Client: An exposed phenylalanine stands out at this site on an archaeal GTP-binding protein, and my minibinder wraps around it.

The target is: MTTKQKICIIGEQSVGKSSLLSLLQGREVQEERVPTVGLEVEDSILSGKKCSIWDLGGQKRFKFMWQDFLKGAGLAVIVCDSTEKNVKQTKEIYNRFERTLGTKIIAIANKQDLPGRLSAQEVQKRLGGLKTYGMSAIRPELRERMKEILEYEIATY

The starting binder is: SRERQVRKTYEALKNMPPDSILREILLKVEEAGNIEDIDVDELVDAGYEEMRRVYADMSEEEIRDDLEENIKYYIEEFAELIKIYREQQ

Backbone model:
Amino acid sequence: MTTKQKICIIGEQSVGKSSLLSLLQGREVQEERVPTVGLEVEDSILSGKKCSIWDLGGQKRFKFMWQDFLKGAGLAVIVCDSTEKNVKQTKEIYNRFERTLGTKIIAIANKQDLPGRLSAQEVQKRLGGLKTYGMSAIRPELRERMKEILEYEIATY
Amino acid sequence: SRERQVRKTYEALKNMPPDSILREILLKVEEAGNIEDIDVDELVDAGYEEMRRVYADMSEEEIRDDLEENIKYYIEEFAELIKIYREQQ
Repeated sequence: MTTKQKICIIGEQSVGKSSLLSLLQGREVQEERVPTVGLEVEDSILSGKKCSIWDLGGQKRFKFMWQDFLKGAGLAVIVCDSTEKNVKQTKEIYNRFERTLGTKIIAIANKQDLPGRLSAQEVQKRLGGLKTYGMSAIRPELRERMKEILEYEIATY
Repeated sequence: SRERQVRKTYEALKNMPPDSILREILLKVEEAGNIEDIDVDELVDAGYEEMRRVYADMSEEEIRDDLEENIKYYIEEFAELIKIYREQQ
């Protein structure tokens, strides 16, 4: 029996989680959207492994359900929009999950295509050294880079 | 497709660990003849103790209110999910 690796994407509404999922699948990248039924699960193959990529719908106040959502995940990807405000909120959430969750966690500093955004290096510093990668999920040419990040982090799990 | 996505989401939820609140919501919606009969307070209680540990700096009222809002949202969403899933049978 082949066991799928569960990868969860978490983050506040409007940080670009659904755009990241669309990027990974090669679909046209769109503005942030809410999944039809509050949760989107898609299959992917990363480094020859079957992966199930989970995205929880991005309405206000869904963050309390993230603890439950992450159960069984081999990798959690926290997405932020690289603003100071959102990075601060992300740090608070990461600190809580770090204490209570055994899942490997990385960060994506998204929306690097926009002006006034913190660099991935600055986001990483503010997140206490949490491994952080820069991304612009609306840029189709970054699909392979996003796949490489996930493949690397799954392999070092 | 929407049908494929619904099937994958339903199956993923069914396979969550037994202590998952999302899974419990799905099961309650499947059991209910009318989703308005689902005991939201029972589900809030089930989720509160775990969330209290994660969000220790927030008040009980804040945590319970957010859980209630989320649970009501997912009851409605999972009712639609299950409806679509059953139509594929």

Consultant: That is the target's F64, surrounded by binder residues from helices 3 and 4 and the loop between them. All the structures and binding effects we discuss are computed, and none is measured.

Client: The first candidate makes S20T and N70Y in the binder. Loop residue S20 hydrogen-bonds to target D68, while N70, in helix 4, bonds to the backbone of target R61 and rests against F62 and M65.

Consultant: The pair is predicted to bind more weakly, so the start remains our baseline. Y70 keeps target F62 and M65 but bonds to D68 instead of R61, and T20 only grazes D68. Losing the original hydrogen bonds may be the cost, though neither mutation is isolated.

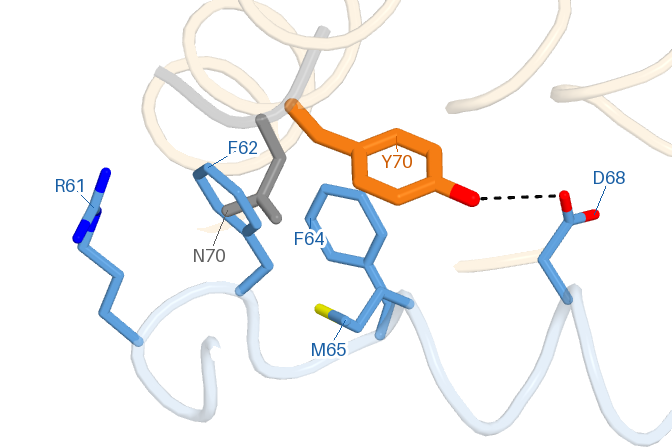
N70Y is shown with the old side chain in gray, the new one in orange, and target R61, F62, F64, M65 and D68 in blue. Only one of the repeated predictions is pictured each time, with dashes for its possible hydrogen bonds; the discussion ignores those that don't recur across predictions.

Client: What about F78P, in helix 4, where the phenylalanine just brushes target V37?

Consultant: It is predicted to be harmful and is dropped. Proline brushes V37 too, but it lacks the backbone hydrogen a helix needs, so it probably distorts helix 4.

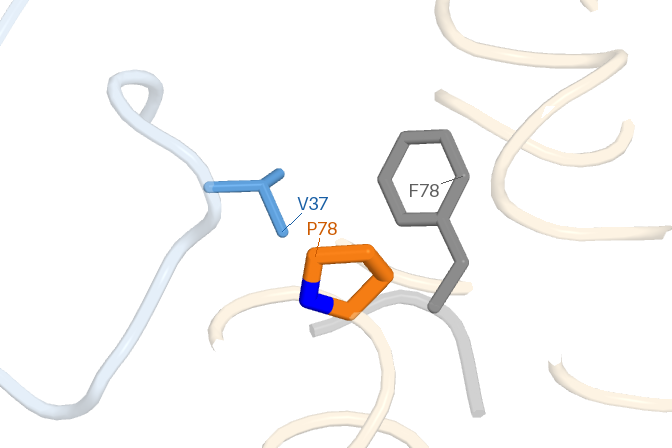
F78P is shown beside target V37.

Client: Next are L22H and V54I. In helix 2, L22 lies against target M65, D68 and F69, its backbone bonding to D68. In helix 3, V54 meets target Q67 and T100.

Consultant: Predicted binding is essentially unchanged, and neither is kept. H22 adds contact with target F64 and another hydrogen bond to D68, while I54 loses target T100. Gains and losses may cancel.

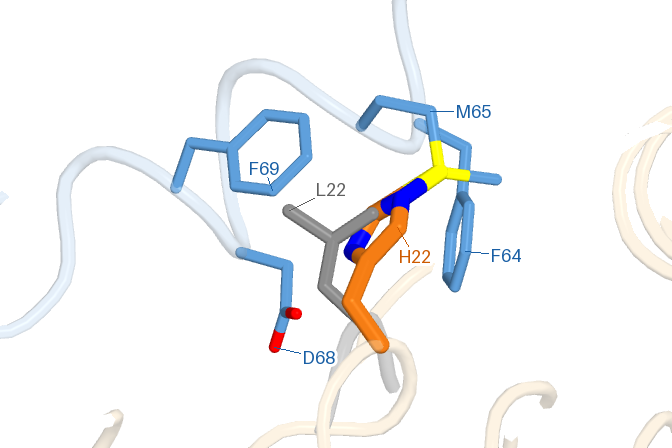
L22H is shown among target F64, M65, D68 and F69.

Client: And Q5I? This helix 1 glutamine touches target E40 and bonds to the backbone of V41.

Consultant: It is predicted to be harmless, but the baseline stays. Isoleucine keeps the E40 contact without the hydrogen bond, suggesting that bond contributes little here.

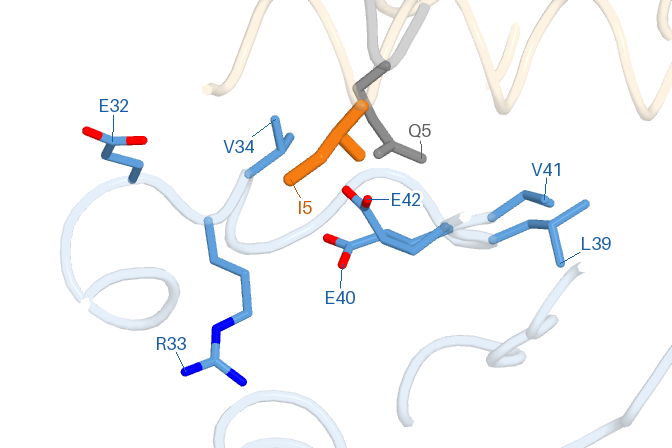
Q5I is shown near target V34, E40, V41 and E42.

Client: In helix 4, E77 touches target V37 and bonds to the backbone of G38. How does E77Y fare?

Consultant: It is about level by the score and is left out. Tyrosine lies against target G38 and L39 and bonds to the L39 backbone, apparently an even trade.

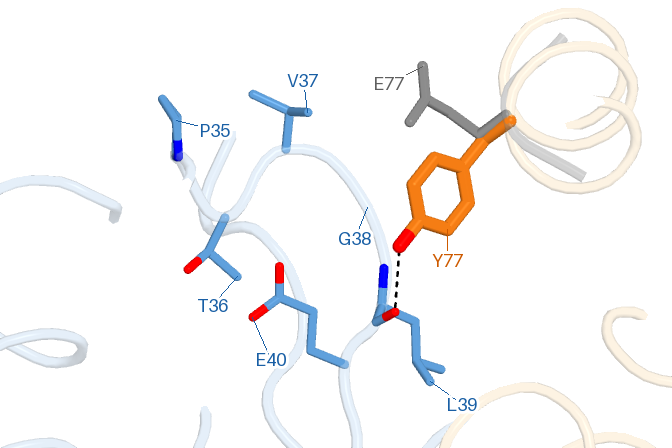
E77Y is shown along target residues P35 to E40.

Client: Consider E50D with Y73F. In helix 3, E50 touches target Q67 and forms a salt bridge with K71, close to the like-charged D68. In helix 4, Y73 contacts target G38 and F62.

Consultant: This candidate is expected to be a stronger binder and becomes the baseline. The shorter D50 leaves target Q67 but keeps the bridge, still near D68. F73 now sits against target R61 and F62. A more compact acid or a less polar ring could be responsible, and the pair does not tell us which.

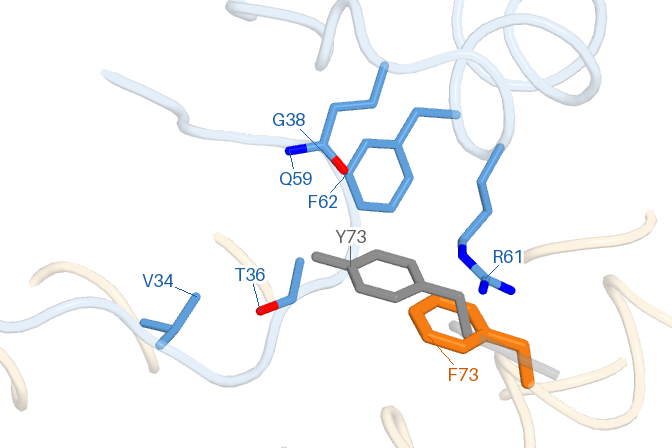
Y73F is shown with nearby target residues, including G38, R61 and F62.

Client: What does Y74V do? The helix 4 tyrosine contacts target V37 and M65 and bonds to the V37 backbone.

Consultant: Predicted binding is reduced, so Y74 stays. Valine touches both residues but cannot make that hydrogen bond and fills less space, either of which could matter.

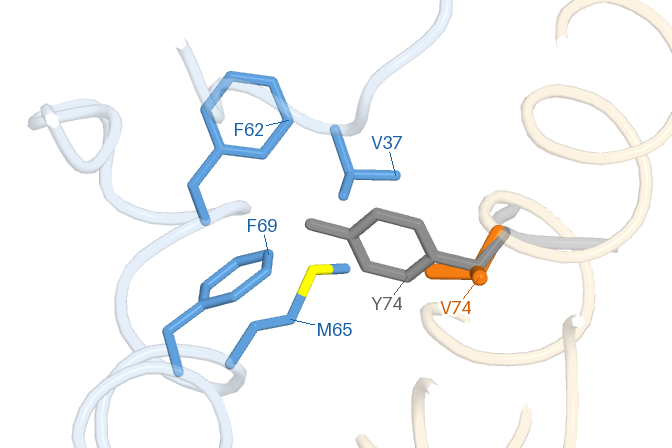
Y74V is shown with target V37, F62, M65 and F69.

Client: And D50N, at the aspartate that pairs with target K71 near D68?

Consultant: It is predicted to bind far more weakly, and D50 is retained. Asparagine makes only glancing contact with target Q67 and K71. Since it is similar in size but neutral, the attraction to K71 probably outweighs any repulsion from D68.

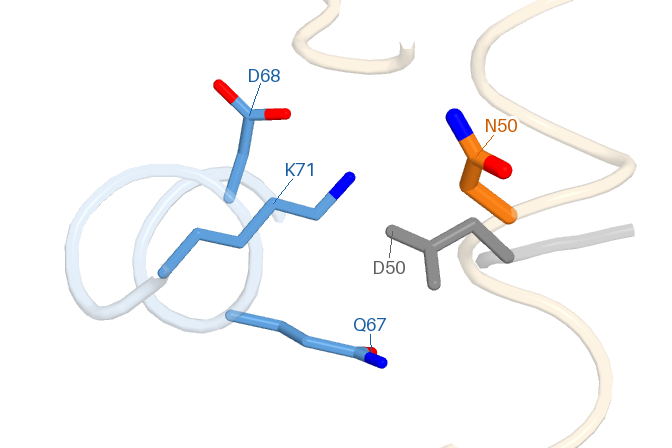
D50N is shown with target Q67, D68 and K71.

Client: D66, in helix 4, lies against target F64. What happens with D66T?

Consultant: Predicted binding is improved, and T66 joins the baseline. It still touches F64, and a neutral side chain with a methyl group plausibly suits an aromatic ring better than a carboxylate does. Elsewhere, binder R2 and Q5 gain bonds to the target backbone at R33 and V41, which may contribute.

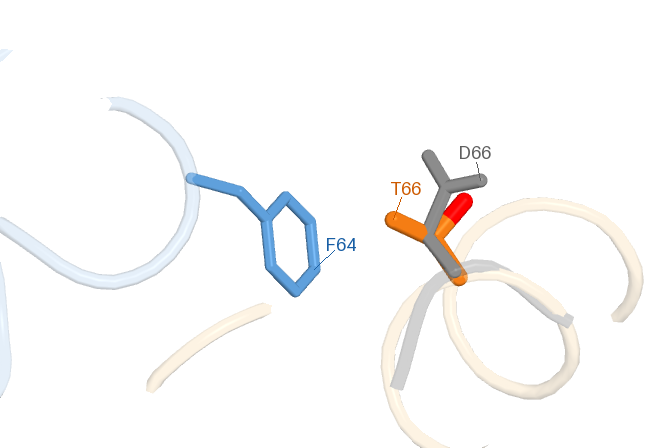
D66T is shown beside target F64.

Client: How about Q88L, at the end of helix 4, with no lasting target contact?

Consultant: The score hardly moves, so it is not adopted. Leucine makes no steady contact either, which is probably why.

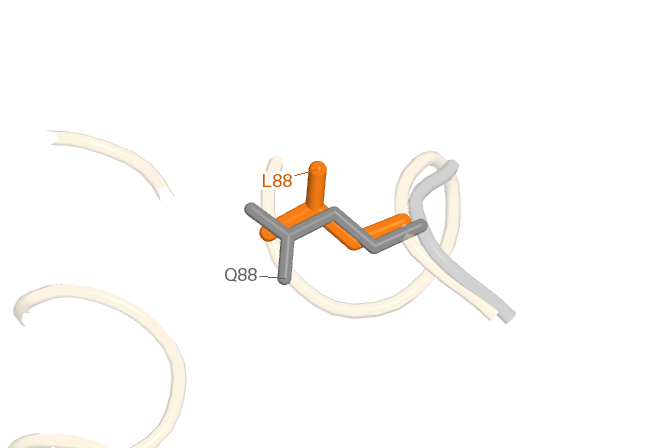
Q88L is shown with no target residue close enough to draw.

Client: Take S1H with D19E. The terminal S1 skims target E32, while loop residue D19 meets target K71 through packing, a backbone hydrogen bond and a salt bridge.

Consultant: Together they are predicted to be harmless, and the baseline stands. H1 has no stable contact, and E19 loses the salt bridge but keeps the rest. This bridge to target K71 seems more dispensable than the one from binder D50.

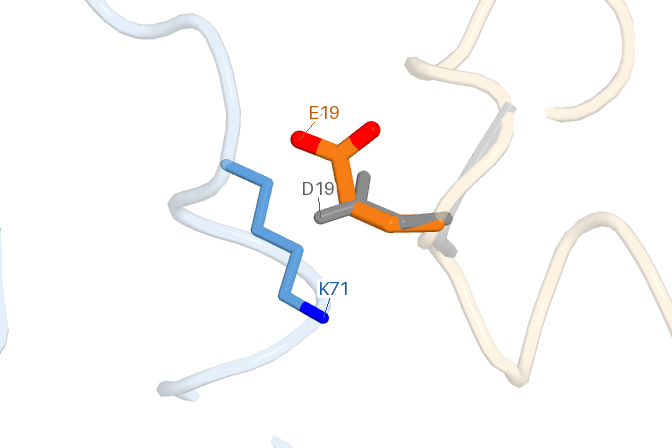
D19E is shown beside target K71.

Client: What of M16R with F73Y? Loop residue M16 nestles against target W54 and F69, and F73 against target R61 and F62.

Consultant: That candidate is inferior by the score and is set aside. Both keep those neighbours, and Y73 adds a bond to the backbone of target T36. R16 gains a salt bridge to target D68 but approaches the positive K6. Placing a charge on an aromatic patch may be costly, though the restored hydroxyl could also be at fault.

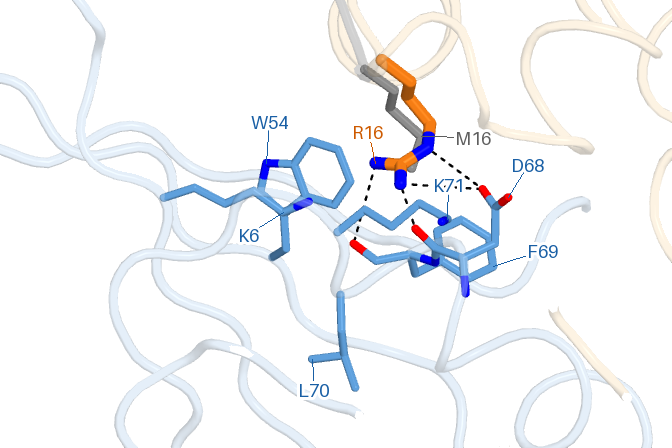
M16R is shown with target K6, W54, D68 and F69.

Client: The binder's E68, in helix 4, has no steady partner on the target. Does E68R matter?

Consultant: Predicted binding is unchanged, as is the baseline. Arginine finds no partner either, so the charge reversal probably lies too far away.

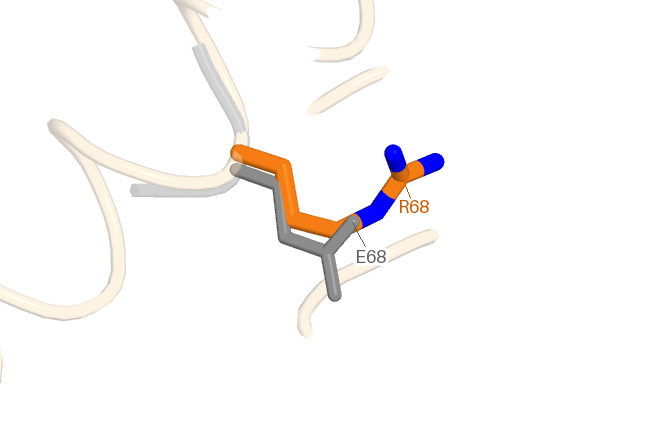
E68R is shown with no target residue in drawing range.

Client: And R2Y? In helix 1, R2 leans on target R33 and bonds to its backbone.

Consultant: It is expected to bind about equally well, and R2 stays. Tyrosine loses the bond but covers target R33 and V34, which may compensate.

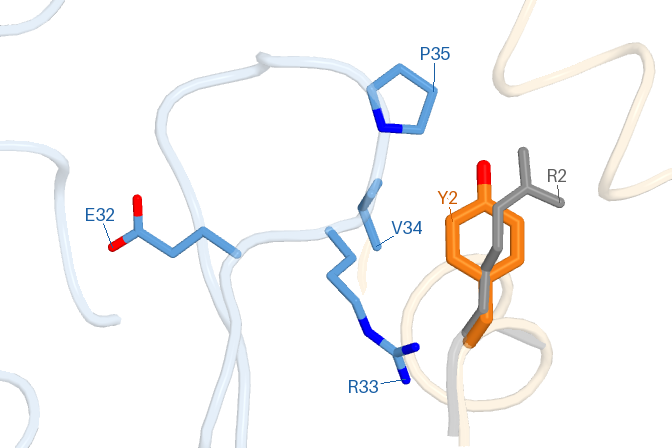
R2Y is shown along target E32, R33, V34 and P35.

Client: Now K8S with L67Y. In helix 1, K8 touches target V41 and forms a salt bridge with E42. In helix 4, L67 contacts target F64.

Consultant: This is expected to be a weaker binder and is discarded. Y67 reaches target M65 as well as F64, but S8 loses the bridge and scarcely reaches V41. The lost charge pair is a plausible cause, although the bulkier tyrosine may share the blame.

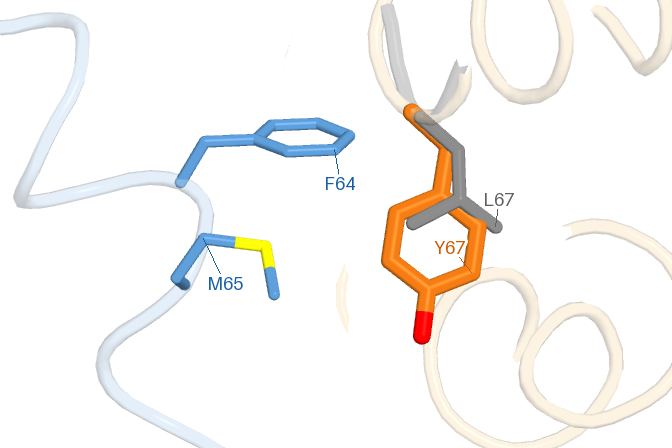
L67Y is shown with target F64 and M65.

Client: What about D65K, at a helix 4 position without persistent target contact?

Consultant: It is predicted to be harmless but is not carried forward. Lysine also stays clear of the target, presumably facing solvent.

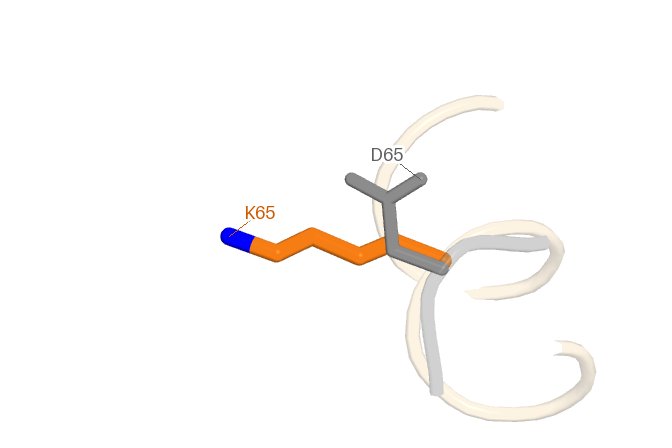
D65K is shown with no target residue near enough to include.

Client: Suppose K8E comes with I84F. K8 has its contacts with target V41 and E42, and I84, in helix 4, rests on target P35.

Consultant: Predicted binding is reduced, and the baseline holds. F84 keeps the P35 contact, while E8 faces the target's acidic E42 and D43. Repulsion is a likely reason, and both candidates that remove K8 suffer, although neither changes it alone.

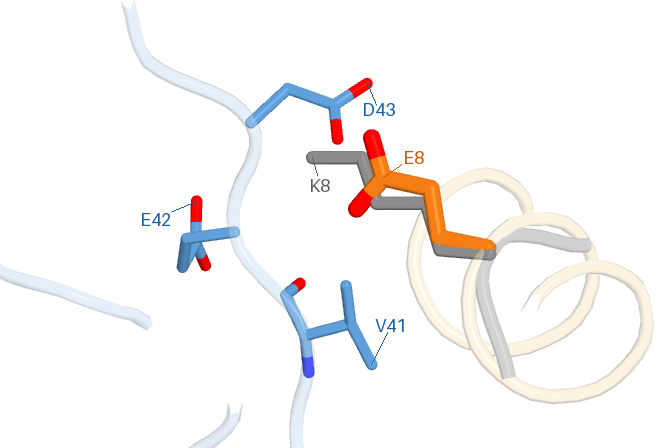
K8E is shown with target V41, E42 and D43.

Client: And D50Y with N70D? D50 bridges to target K71, and N70 touches target M65.

Consultant: The combination is predicted to be harmful and is not kept. Y50 lies against target Q67 and K71 without a salt bridge, and D70 only grazes target R61, F64 and M65. This fits a need for negative charge at position 50, though lost packing at 70 may also count.

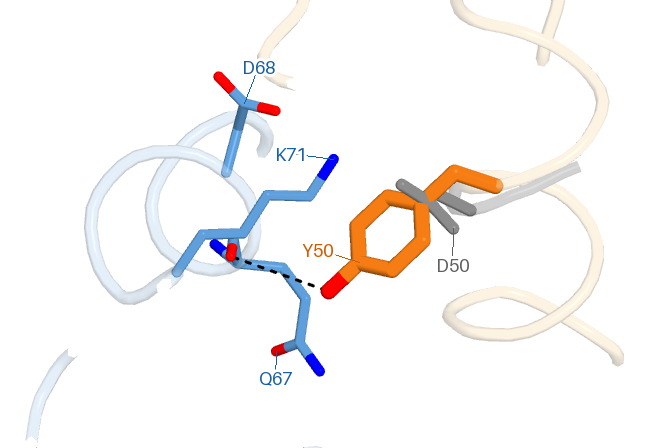
D50Y is shown with target Q67, D68 and K71.

Client: Which design comes out best overall?

Consultant: The one carrying E50D, D66T and Y73F, which is predicted to bind far more tightly than the start and has a confidently modelled interface.

Its sequence is: SRERQVRKTYEALKNMPPDSILREILLKVEEAGNIEDIDVDELVDAGYEDMRRVYADMSEEEIRDTLEENIKFYIEEFAELIKIYREQQ

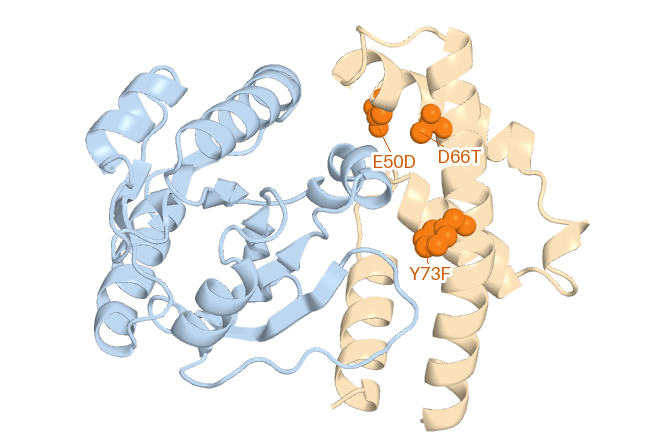
The final complex is shown with the target in pale blue, the binder in pale orange, and the E50D, D66T and Y73F side chains as orange spheres.

Client: So what does this target want from a binder?

Consultant: The predictions favor uncharged packing around target F64, supplied by binder M51, Y55, T66 and L67, and an acid at binder position 50 facing target K71. They favor tyrosine at 74, reaching the backbone of target V37. Paired mutations suggest, less firmly, a positive residue at 8 beside target E42, a nonpolar one at 16 against target W54 and F69, and phenylalanine at 73 beside target F62. Binder residues 20 to 22 also hold target D68 through hydrogen bonds.

The predictions argue against neutralizing D50, shrinking Y74, putting proline within helix 4 and, probably, pointing an acid at target E42 and D43. Binder positions 65, 68 and 88, away from the interface, appear tolerant but show no predicted gain.